# Substitutions in a nanobody against ribosomal protein uS15

The target is small ribosomal subunit protein uS15: MPLDAAVKKSIMAEYATSEGDTGSPEVQVAMLTQRIRDLTEHLKTHQHDHHSRRGLLLLVGQRRNLLKYMAKKDINRYRSIIERLGIRR

The starting nanobody, numbered sequentially along its chain, is: AVQLQASGGGFVQPGGSLRLSCAASGFPFALRYMGWFRQAPGKEREFVSAIHPDGSSTYYADSVKGRFTISRDNSKNTVYLQMNSLRAEDTATYYCAAGKRRNVRSPDGYDYWGQGTQVTVSS

Backbone model:
């Protein structure tokens, strides 16, 4: 499920680590988290949509890999973003 | 622009029920903890309830546990507070707020606030 442009802009504004930041790990994790939550809501009422379910699994994997990278590079940044977004493990 | 529009307040007798709603726009609703606070005249704003961004965890002040239920609908960008068994002590302005971090019980954990809706419980 792609993000609406206005939602993308809001996420970049809130999670940027510097002015003009469109690609930092924080912004990317927030974008993935929004998409994951949108697909999770969609699947509550469309349980047989196997295309969307496969897409959800891919996004979860992508976010997990990015969070692992962040934890290796700077554990404090990792802890901060998972707290802000309410991410478990 | 960020908006948190609270509604559903009113006058009710003790033991009655009300359901508050808070419609949100202008920020990534599904990424935020949402909370309800209340403030009576001459008192500090106090925590009532909060809910995790995906609805998986709920938090309540001891004074409202078992009587109030928080919920959210991310497809409608709305958070709710079902208030049952209302008491005179529940009389206050109720504010919804959007959280910035997991510190859900303190006003300091919230950066967007609604205008509030009045709840009055009296005979």
């Amino acid at each position: 499920m792609p993000l609406d442009a206005a939602v993308k802009k809001s996420i970049m504004a809130e999670y940027a680590t510097s002015e003009g930041d469109t690609g930092s790990p924080e912004v990317q994790v927030a974008m993935l988290t929004q998409r994951i939550r949108d697909l999770t809501e969609h699947l509550k009422t469309h349980q047989h949509d196997h295309h969307s379910r496969r897409g959800l699994l891919l996004l979860v994997g992508q976010r997990r890999n990015l969070l692992k990278y962040m934890a290796k590079k700077d554990i404090n940044r990792y802890r901060s973003i998972i707290e802000r977004l309410g991410i478990r493990r | 622009a960020v908006q948190l529009q609270a509604s559903g307040g009113g006058f009710v007798q003790p033991g009655g029920s009300l359901r508050l709603s808070c419609a949100a726009s202008g920020f990534p609703f599904a990424l935020r903890y949402m909370g309800w606070f209340r403030q009576a005249p001459g008192k500090e704003r106090e925590f009532v309830s909060a809910i995790h961004p995906d609805g998986s965890s709920t938090y309540y002040a001891d004074s409202v546990k078992g009587r109030f239920t928080i919920s959210r609908d991310n497809s409608k960008n709305t958070v709710y507070l079902q208030m049952n068994s209302l008491r005179a002590e529940d009389t206050a302005t109720y504010y919804c707020a959007a959280g910035k971090r997991r510190n859900v019980r303190s006003p300091d954990g919230y950066d967007y606030w609604g205008q509030g809706t009045q709840v009055t419980v009296s005979s």

Every structure and outcome here comes from computational prediction, with nothing measured in a lab.

1. The starting design is the first incumbent, the design each variant is made from until another outranks it. In the binder's CDR1 loop, A30 hydrogen-bonds through its backbone to target R37. Would A30E leave binding unaffected? No, predicted binding drops sharply. The variant has no reliable placement on the target. Glutamate might seem a natural partner for arginine, but the original bond uses the backbone, and a longer side chain may disturb that close approach.

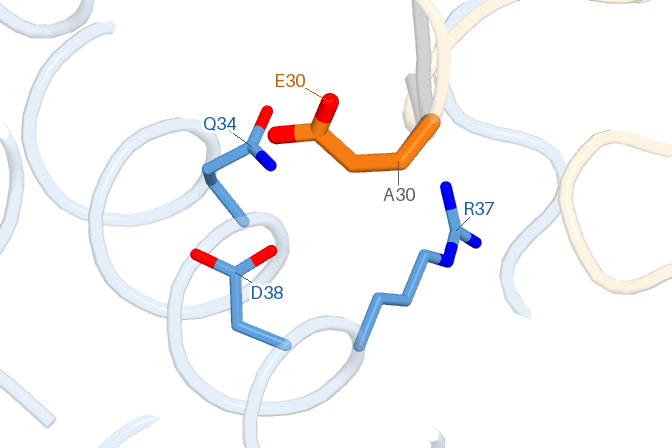
A30E laid onto the incumbent's pose near target Q34, R37 and D38, with the old side chain gray, the new one orange and target residues blue. Each close-up shows one of several predicted models, with close polar atoms joined by dashes; some don't hold up in repeat predictions, and the text doesn't count them.

2. P53G removes a CDR2 proline that rests against target R37. Is this variant better than the incumbent, worse, or the same? It is predicted to be worse, and its bound position is uncertain. Proline supplies both a packing surface and a stiff backbone, and glycine probably gives up both advantages.

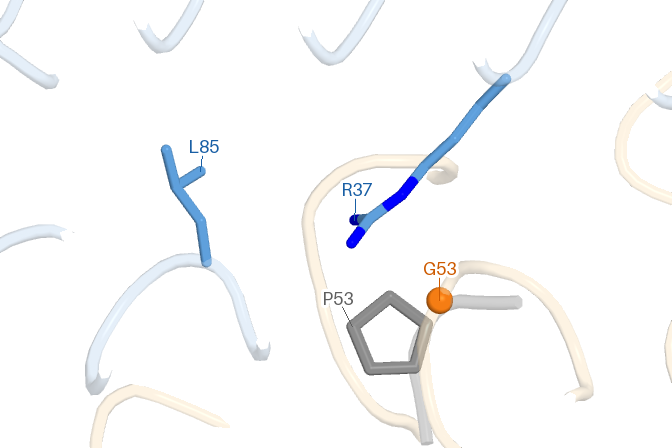
P53G beside target R37 and L85.

3. Y33F takes the hydroxyl off a CDR1 tyrosine that lies against G86, in a target loop. Does the variant at least match the incumbent? No, it falls short in the prediction. No dependable complex emerges. The hydroxyl seems to matter, although the tyrosine's packing contact does not explain why.

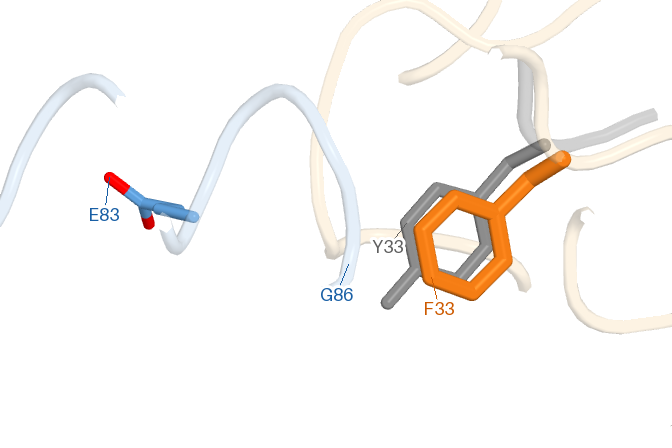
Y33F with target E83 and G86.

4. This variant pairs L31V in CDR1 with Y112F in CDR3. Binder L31 nestles among target I11, Y15, T33, Q34 and L85, while binder Y112 only grazes target E14. Is the pair a gain or a loss for binding? The prediction is a large loss, with no trustworthy binding geometry. Valine may be too short to fill the leucine's site, but the effects of the two substitutions cannot be separated.

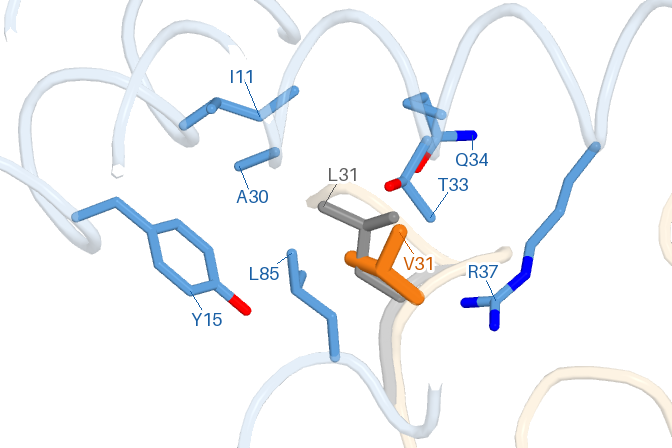
L31V among target I11, Y15, T33, Q34 and L85.

5. L31D changes that leucine alone, putting an acid into the largely nonpolar site it occupies among the target's helices. Does this variant bind more tightly than the incumbent? No, it is predicted to bind far less tightly, and it finds no convincing fit. Aspartate probably sacrifices hydrophobic packing while adding a charge that is costly to shield from water.

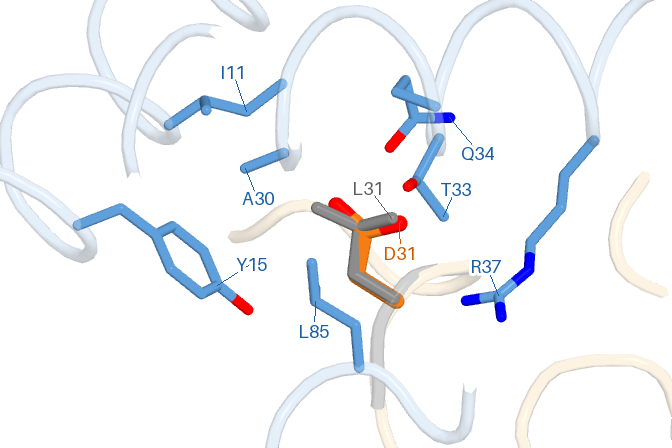
L31D laid onto the incumbent's pose, surrounded by target I11, Y15, T33, Q34 and L85.

6. S56D in CDR2 comes together with R101G in CDR3. The serine has no consistent target contact, and the arginine only brushes target E83 and R84. Could the pair cost the binder some of its grip? No, the predicted grip tightens, and both substitutions carry forward in the new incumbent. Binder D56 lightly touches target R88, G101 stays at the fringe of target E83 and R84, and binder D54 gains a salt bridge to target R37. Adding an acid and removing an arginine may suit this arginine-rich surface, though neither change can be credited alone.

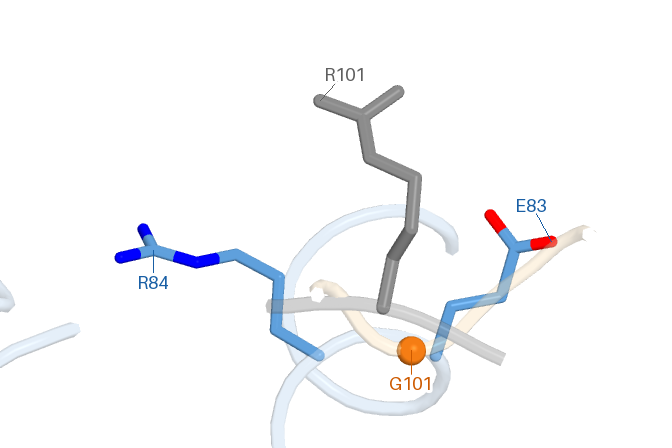
R101G next to target E83 and R84.

7. G101T replaces the new CDR3 glycine, which has only a glancing contact with target E83 and R84. Is it true that binding would be unaffected? No, computed binding falls steeply, and the binder's placement becomes unreliable. With so little direct contact to lose, loop shape is a plausible cause: glycine allows backbone angles that are difficult for threonine, which branches close to the main chain.

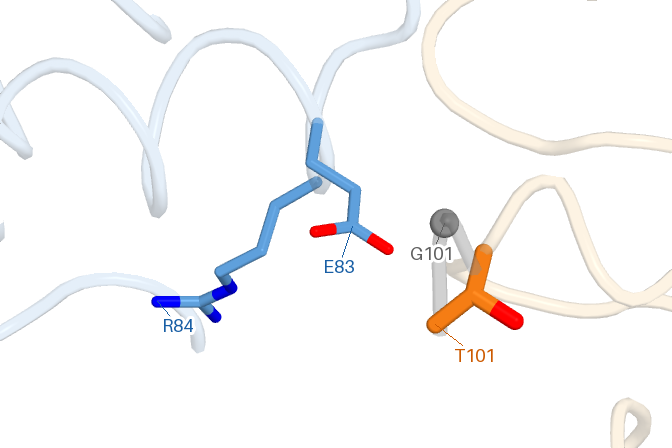
G101T alongside target E83 and R84.

8. G101K puts a long, positive side chain at the same spot on the edge of target E83 and R84. Is the result better, worse or the same? Predicted binding is worse. The lysine skims target E83 without forming a salt bridge. Its unbranched chain may be easier to accommodate than threonine, as the original arginine's may have been, but glycine still seems to suit the loop better.

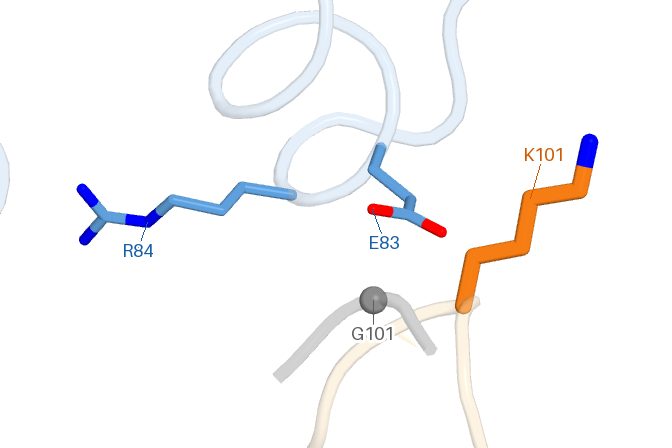
G101K near target E83 and R84.

9. L31I in CDR1 is combined with H52S in CDR2. Binder L31 fills the site around target I11, Y15 and L85. Binder H52 sits against target G86 and R88, hydrogen-bonding to the G86 backbone and to R88. Does the variant clear the bar set by the incumbent? No, it is predicted to fall far short, with no clear bound arrangement. Isoleucine may be a poor shape for the site, serine may be too short for the histidine's bonds, or both.

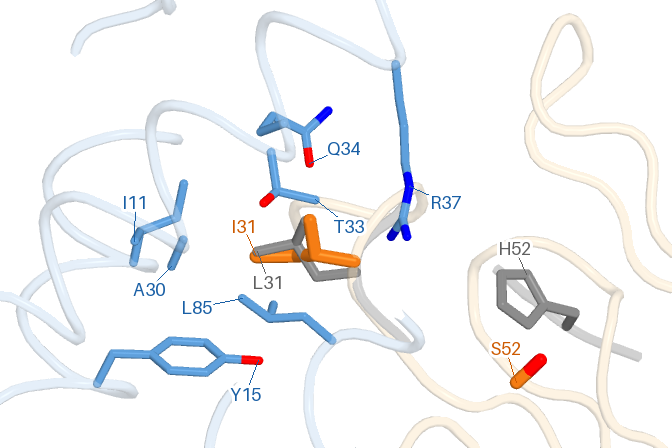
The L31I and H52S variant, with target I11, Y15, T33, Q34, R37 and L85.

10. K100Q neutralizes a CDR3 lysine that just reaches target R84. Is that a gain or a loss? It is a loss, according to the prediction. The glutamine hydrogen-bonds to target R84 and lies against it, but binder Y33 loses its packing on target G86. The new contact may shift the binder at the expense of an existing one, so an added hydrogen bond has to be judged across the whole interface.

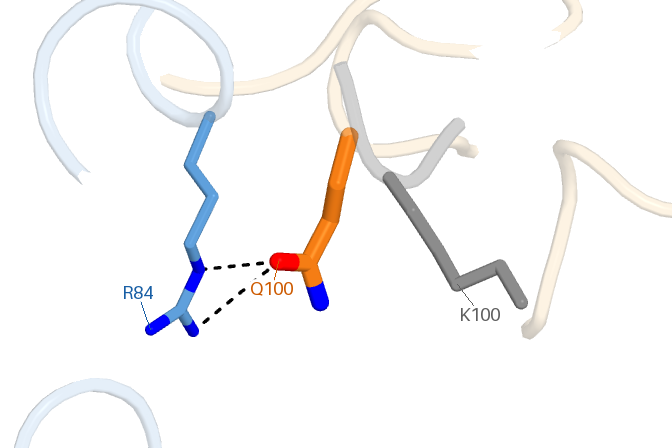
K100Q beside target R84.

11. P28V and R102Y alter two loops at once. In CDR1, P28 lies along target S10, I11 and E14, while in CDR3, R102 presses against target E83 and forms a salt bridge with it. Does the variant bind more tightly? No, modelled binding is much weaker, and the new contacts cannot be trusted. Losing the proline's rigidity or the arginine's charge could each contribute.

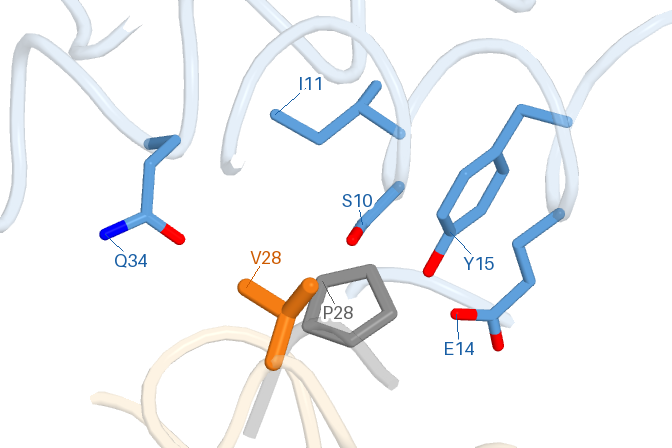
P28V with target S10, I11, E14, Y15 and Q34.

12. H52N replaces the histidine bonded to target G86 and R88, while G101R restores the starting arginine at the margin of target E83 and R84. Could these substitutions loosen the grip? Yes, the computed grip loosens greatly, leaving no well-defined complex. Asparagine can form hydrogen bonds but lacks the histidine's ring, and arginine may restrict CDR3. The share due to each is unknown.

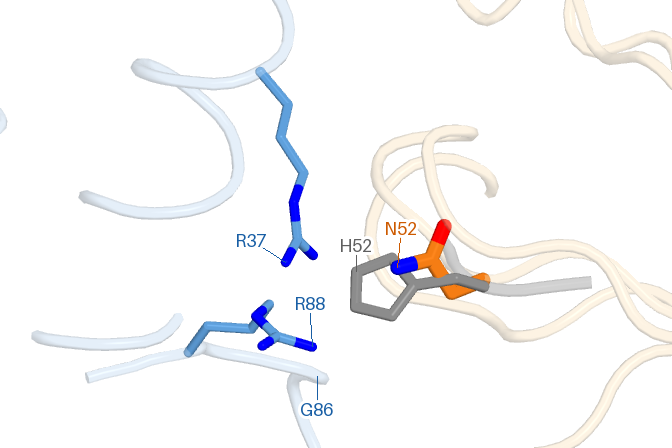
H52N near target R37, G86 and R88.

13. R102H changes only the CDR3 arginine that pairs with target E83. Would binding stay as it is? No, it is predicted to drop a long way, and the binder has no assured position. Histidine is shorter and mostly uncharged at neutral pH, so it is probably a poor stand-in for arginine opposite this acidic helix residue.

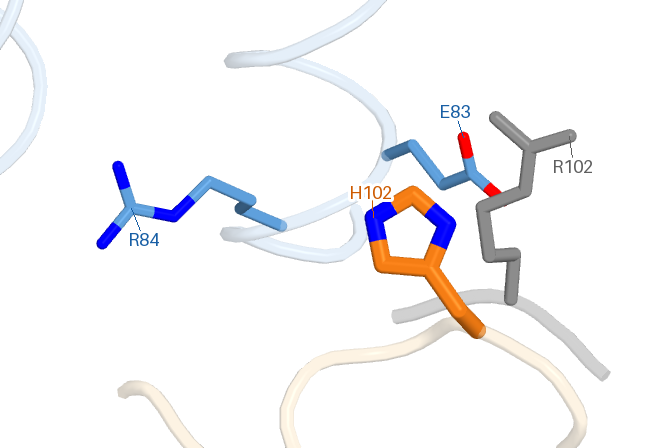
R102H with target E83 and R84.

14. G26N adds a side chain at the start of CDR1, where the glycine makes only faint contact with target S10. Is the variant better, worse or unchanged? It is far worse in the prediction, with no credible fit to the target. The contacts do not explain a loss this large. The glycine may help shape the loop that presents binder P28, L31 and R32.

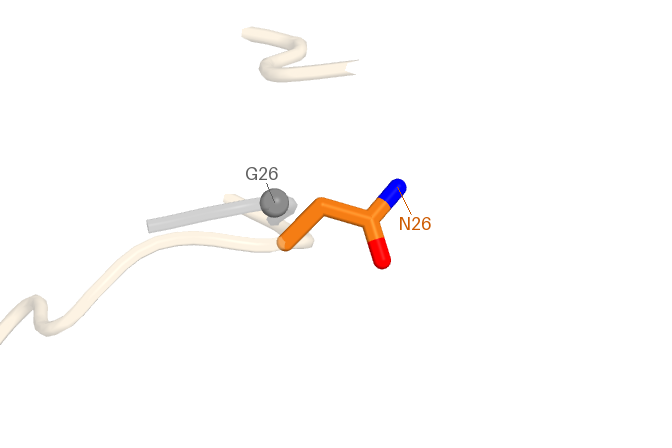
G26N laid onto the incumbent's pose, with no target residue close enough to be drawn.

15. R32L puts a hydrophobic residue in place of the CDR1 arginine that forms a salt bridge with target E14. Is the variant at least as good as the incumbent? No, its predicted binding misses by a wide margin, and its orientation is unresolved. Leucine offers the glutamate neither a charge nor a hydrogen bond, which likely accounts for the loss.

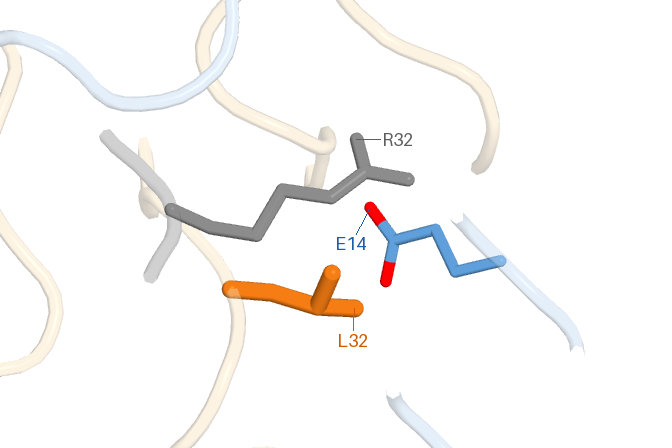
R32L beside target E14.

16. Y112N shortens a CDR3 tyrosine that, in the current incumbent, hydrogen-bonds to target E14. Does this count as a gain or a loss? It is a large predicted loss. The asparagine makes no lasting contact with the target. Although it can donate a hydrogen bond, it apparently lacks the reach to do so here.

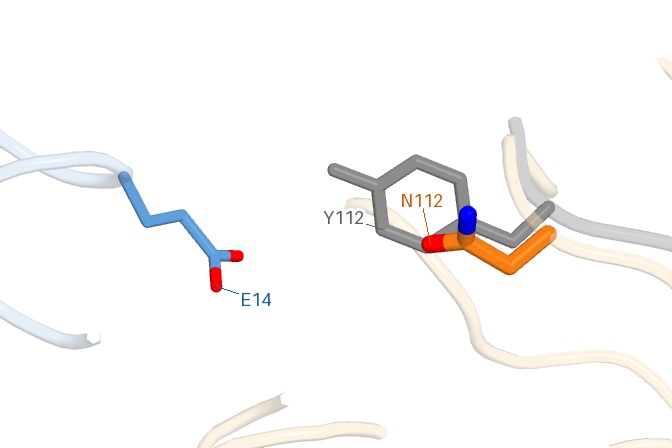
Y112N and target E14.

17. A30S adds a hydroxyl to the CDR1 residue whose backbone bonds to target R37, and R102Y again replaces the binder's salt-bridge partner for target E83. Does this combination bind more tightly? No, it is expected to bind much less tightly, and no reliable structure results. All the variants that replace R102 fare badly, which points to the lost arginine, while the effect of serine alone remains unknown.

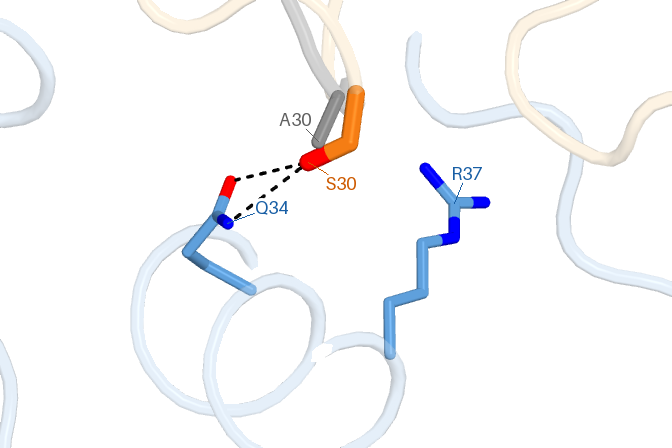
A30S near target Q34 and R37.

18. Y112K exchanges the tyrosine that hydrogen-bonds to target E14 for a lysine. Could that cost some grip? No, the modelled grip tightens, and Y112K joins S56D and R101G in the incumbent. Binder K112 forms a salt bridge with target E14, and binder L31 gains packing against the target's A30. Lysine seems to offer the reach that asparagine lacks, along with a complementary charge that tyrosine cannot supply.

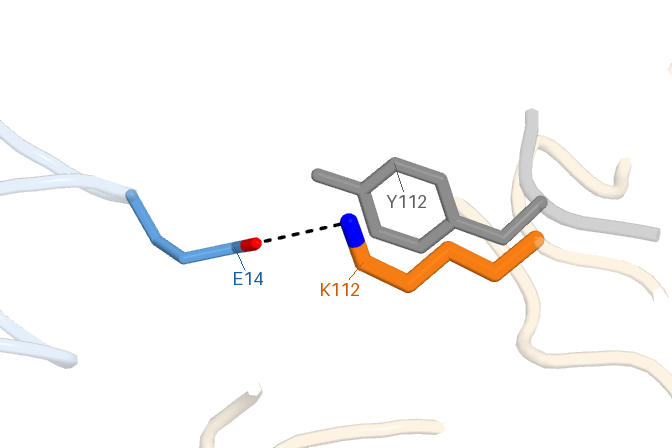
Y112K and target E14.

19. S57E places an acid in CDR2, where the serine hydrogen-bonds to target R88. Is it true that this leaves binding unaffected? No, predicted binding rises, and the substitution is kept. Binder E57 now forms a salt bridge with target R88. The likely benefit is that the position keeps its partner and adds charge attraction.

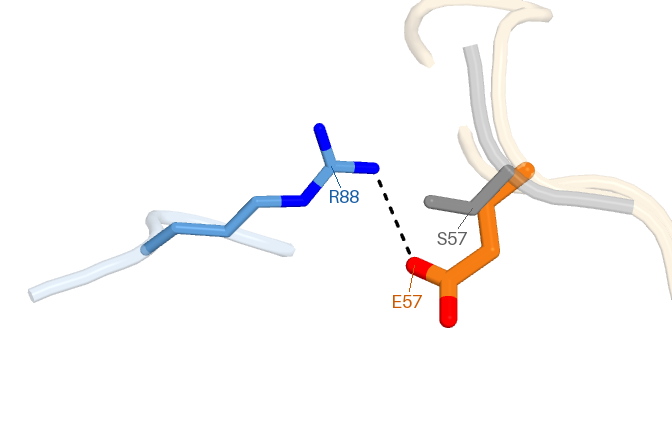
S57E beside target R88.

The best design overall carries S56D, S57E, R101G and Y112K. It ranks far above the start in predicted binding, and its interface is modelled with confidence.

Its sequence is: AVQLQASGGGFVQPGGSLRLSCAASGFPFALRYMGWFRQAPGKEREFVSAIHPDGDETYYADSVKGRFTISRDNSKNTVYLQMNSLRAEDTATYYCAAGKGRNVRSPDGYDKWGQGTQVTVSS

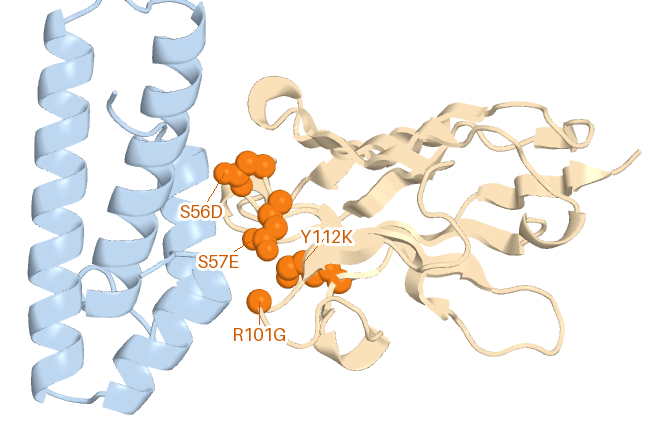
The whole final complex, with the target pale blue, the binder pale orange and the side chains that differ from the start shown as orange spheres.

The predictions favor a binder that combines a well-fitted hydrophobic contact with complementary charges. Leucine at binder position 31 fills the site formed by target I11, Y15, A30, T33, Q34 and L85, with binder P28 packing nearby. Long, positive side chains suit the target's acids: binder R32 and K112 meet E14, and binder R102 meets E83. Acids in CDR2 suit the target's arginines, with binder D54 pairing with R37, and D56 and E57 with R88. Binder H52 and Y33 cover the target loop at G86, while binder P53 and the backbone of binder A30 engage target R37.

The predictions also favor keeping glycine at binder positions 26 and 101, proline at 53, tyrosine at 33 and lysine at 100. They disfavor acids at 30 or 31, losing the positive charge at 32 or 102, and a side chain at 112 too short to reach target E14. Even conservative swaps at 28, 31 and 52 deserve caution, although those appear only alongside other substitutions. The single substitutions that improve predicted binding both turn an existing hydrogen bond into a salt bridge with the same target residue.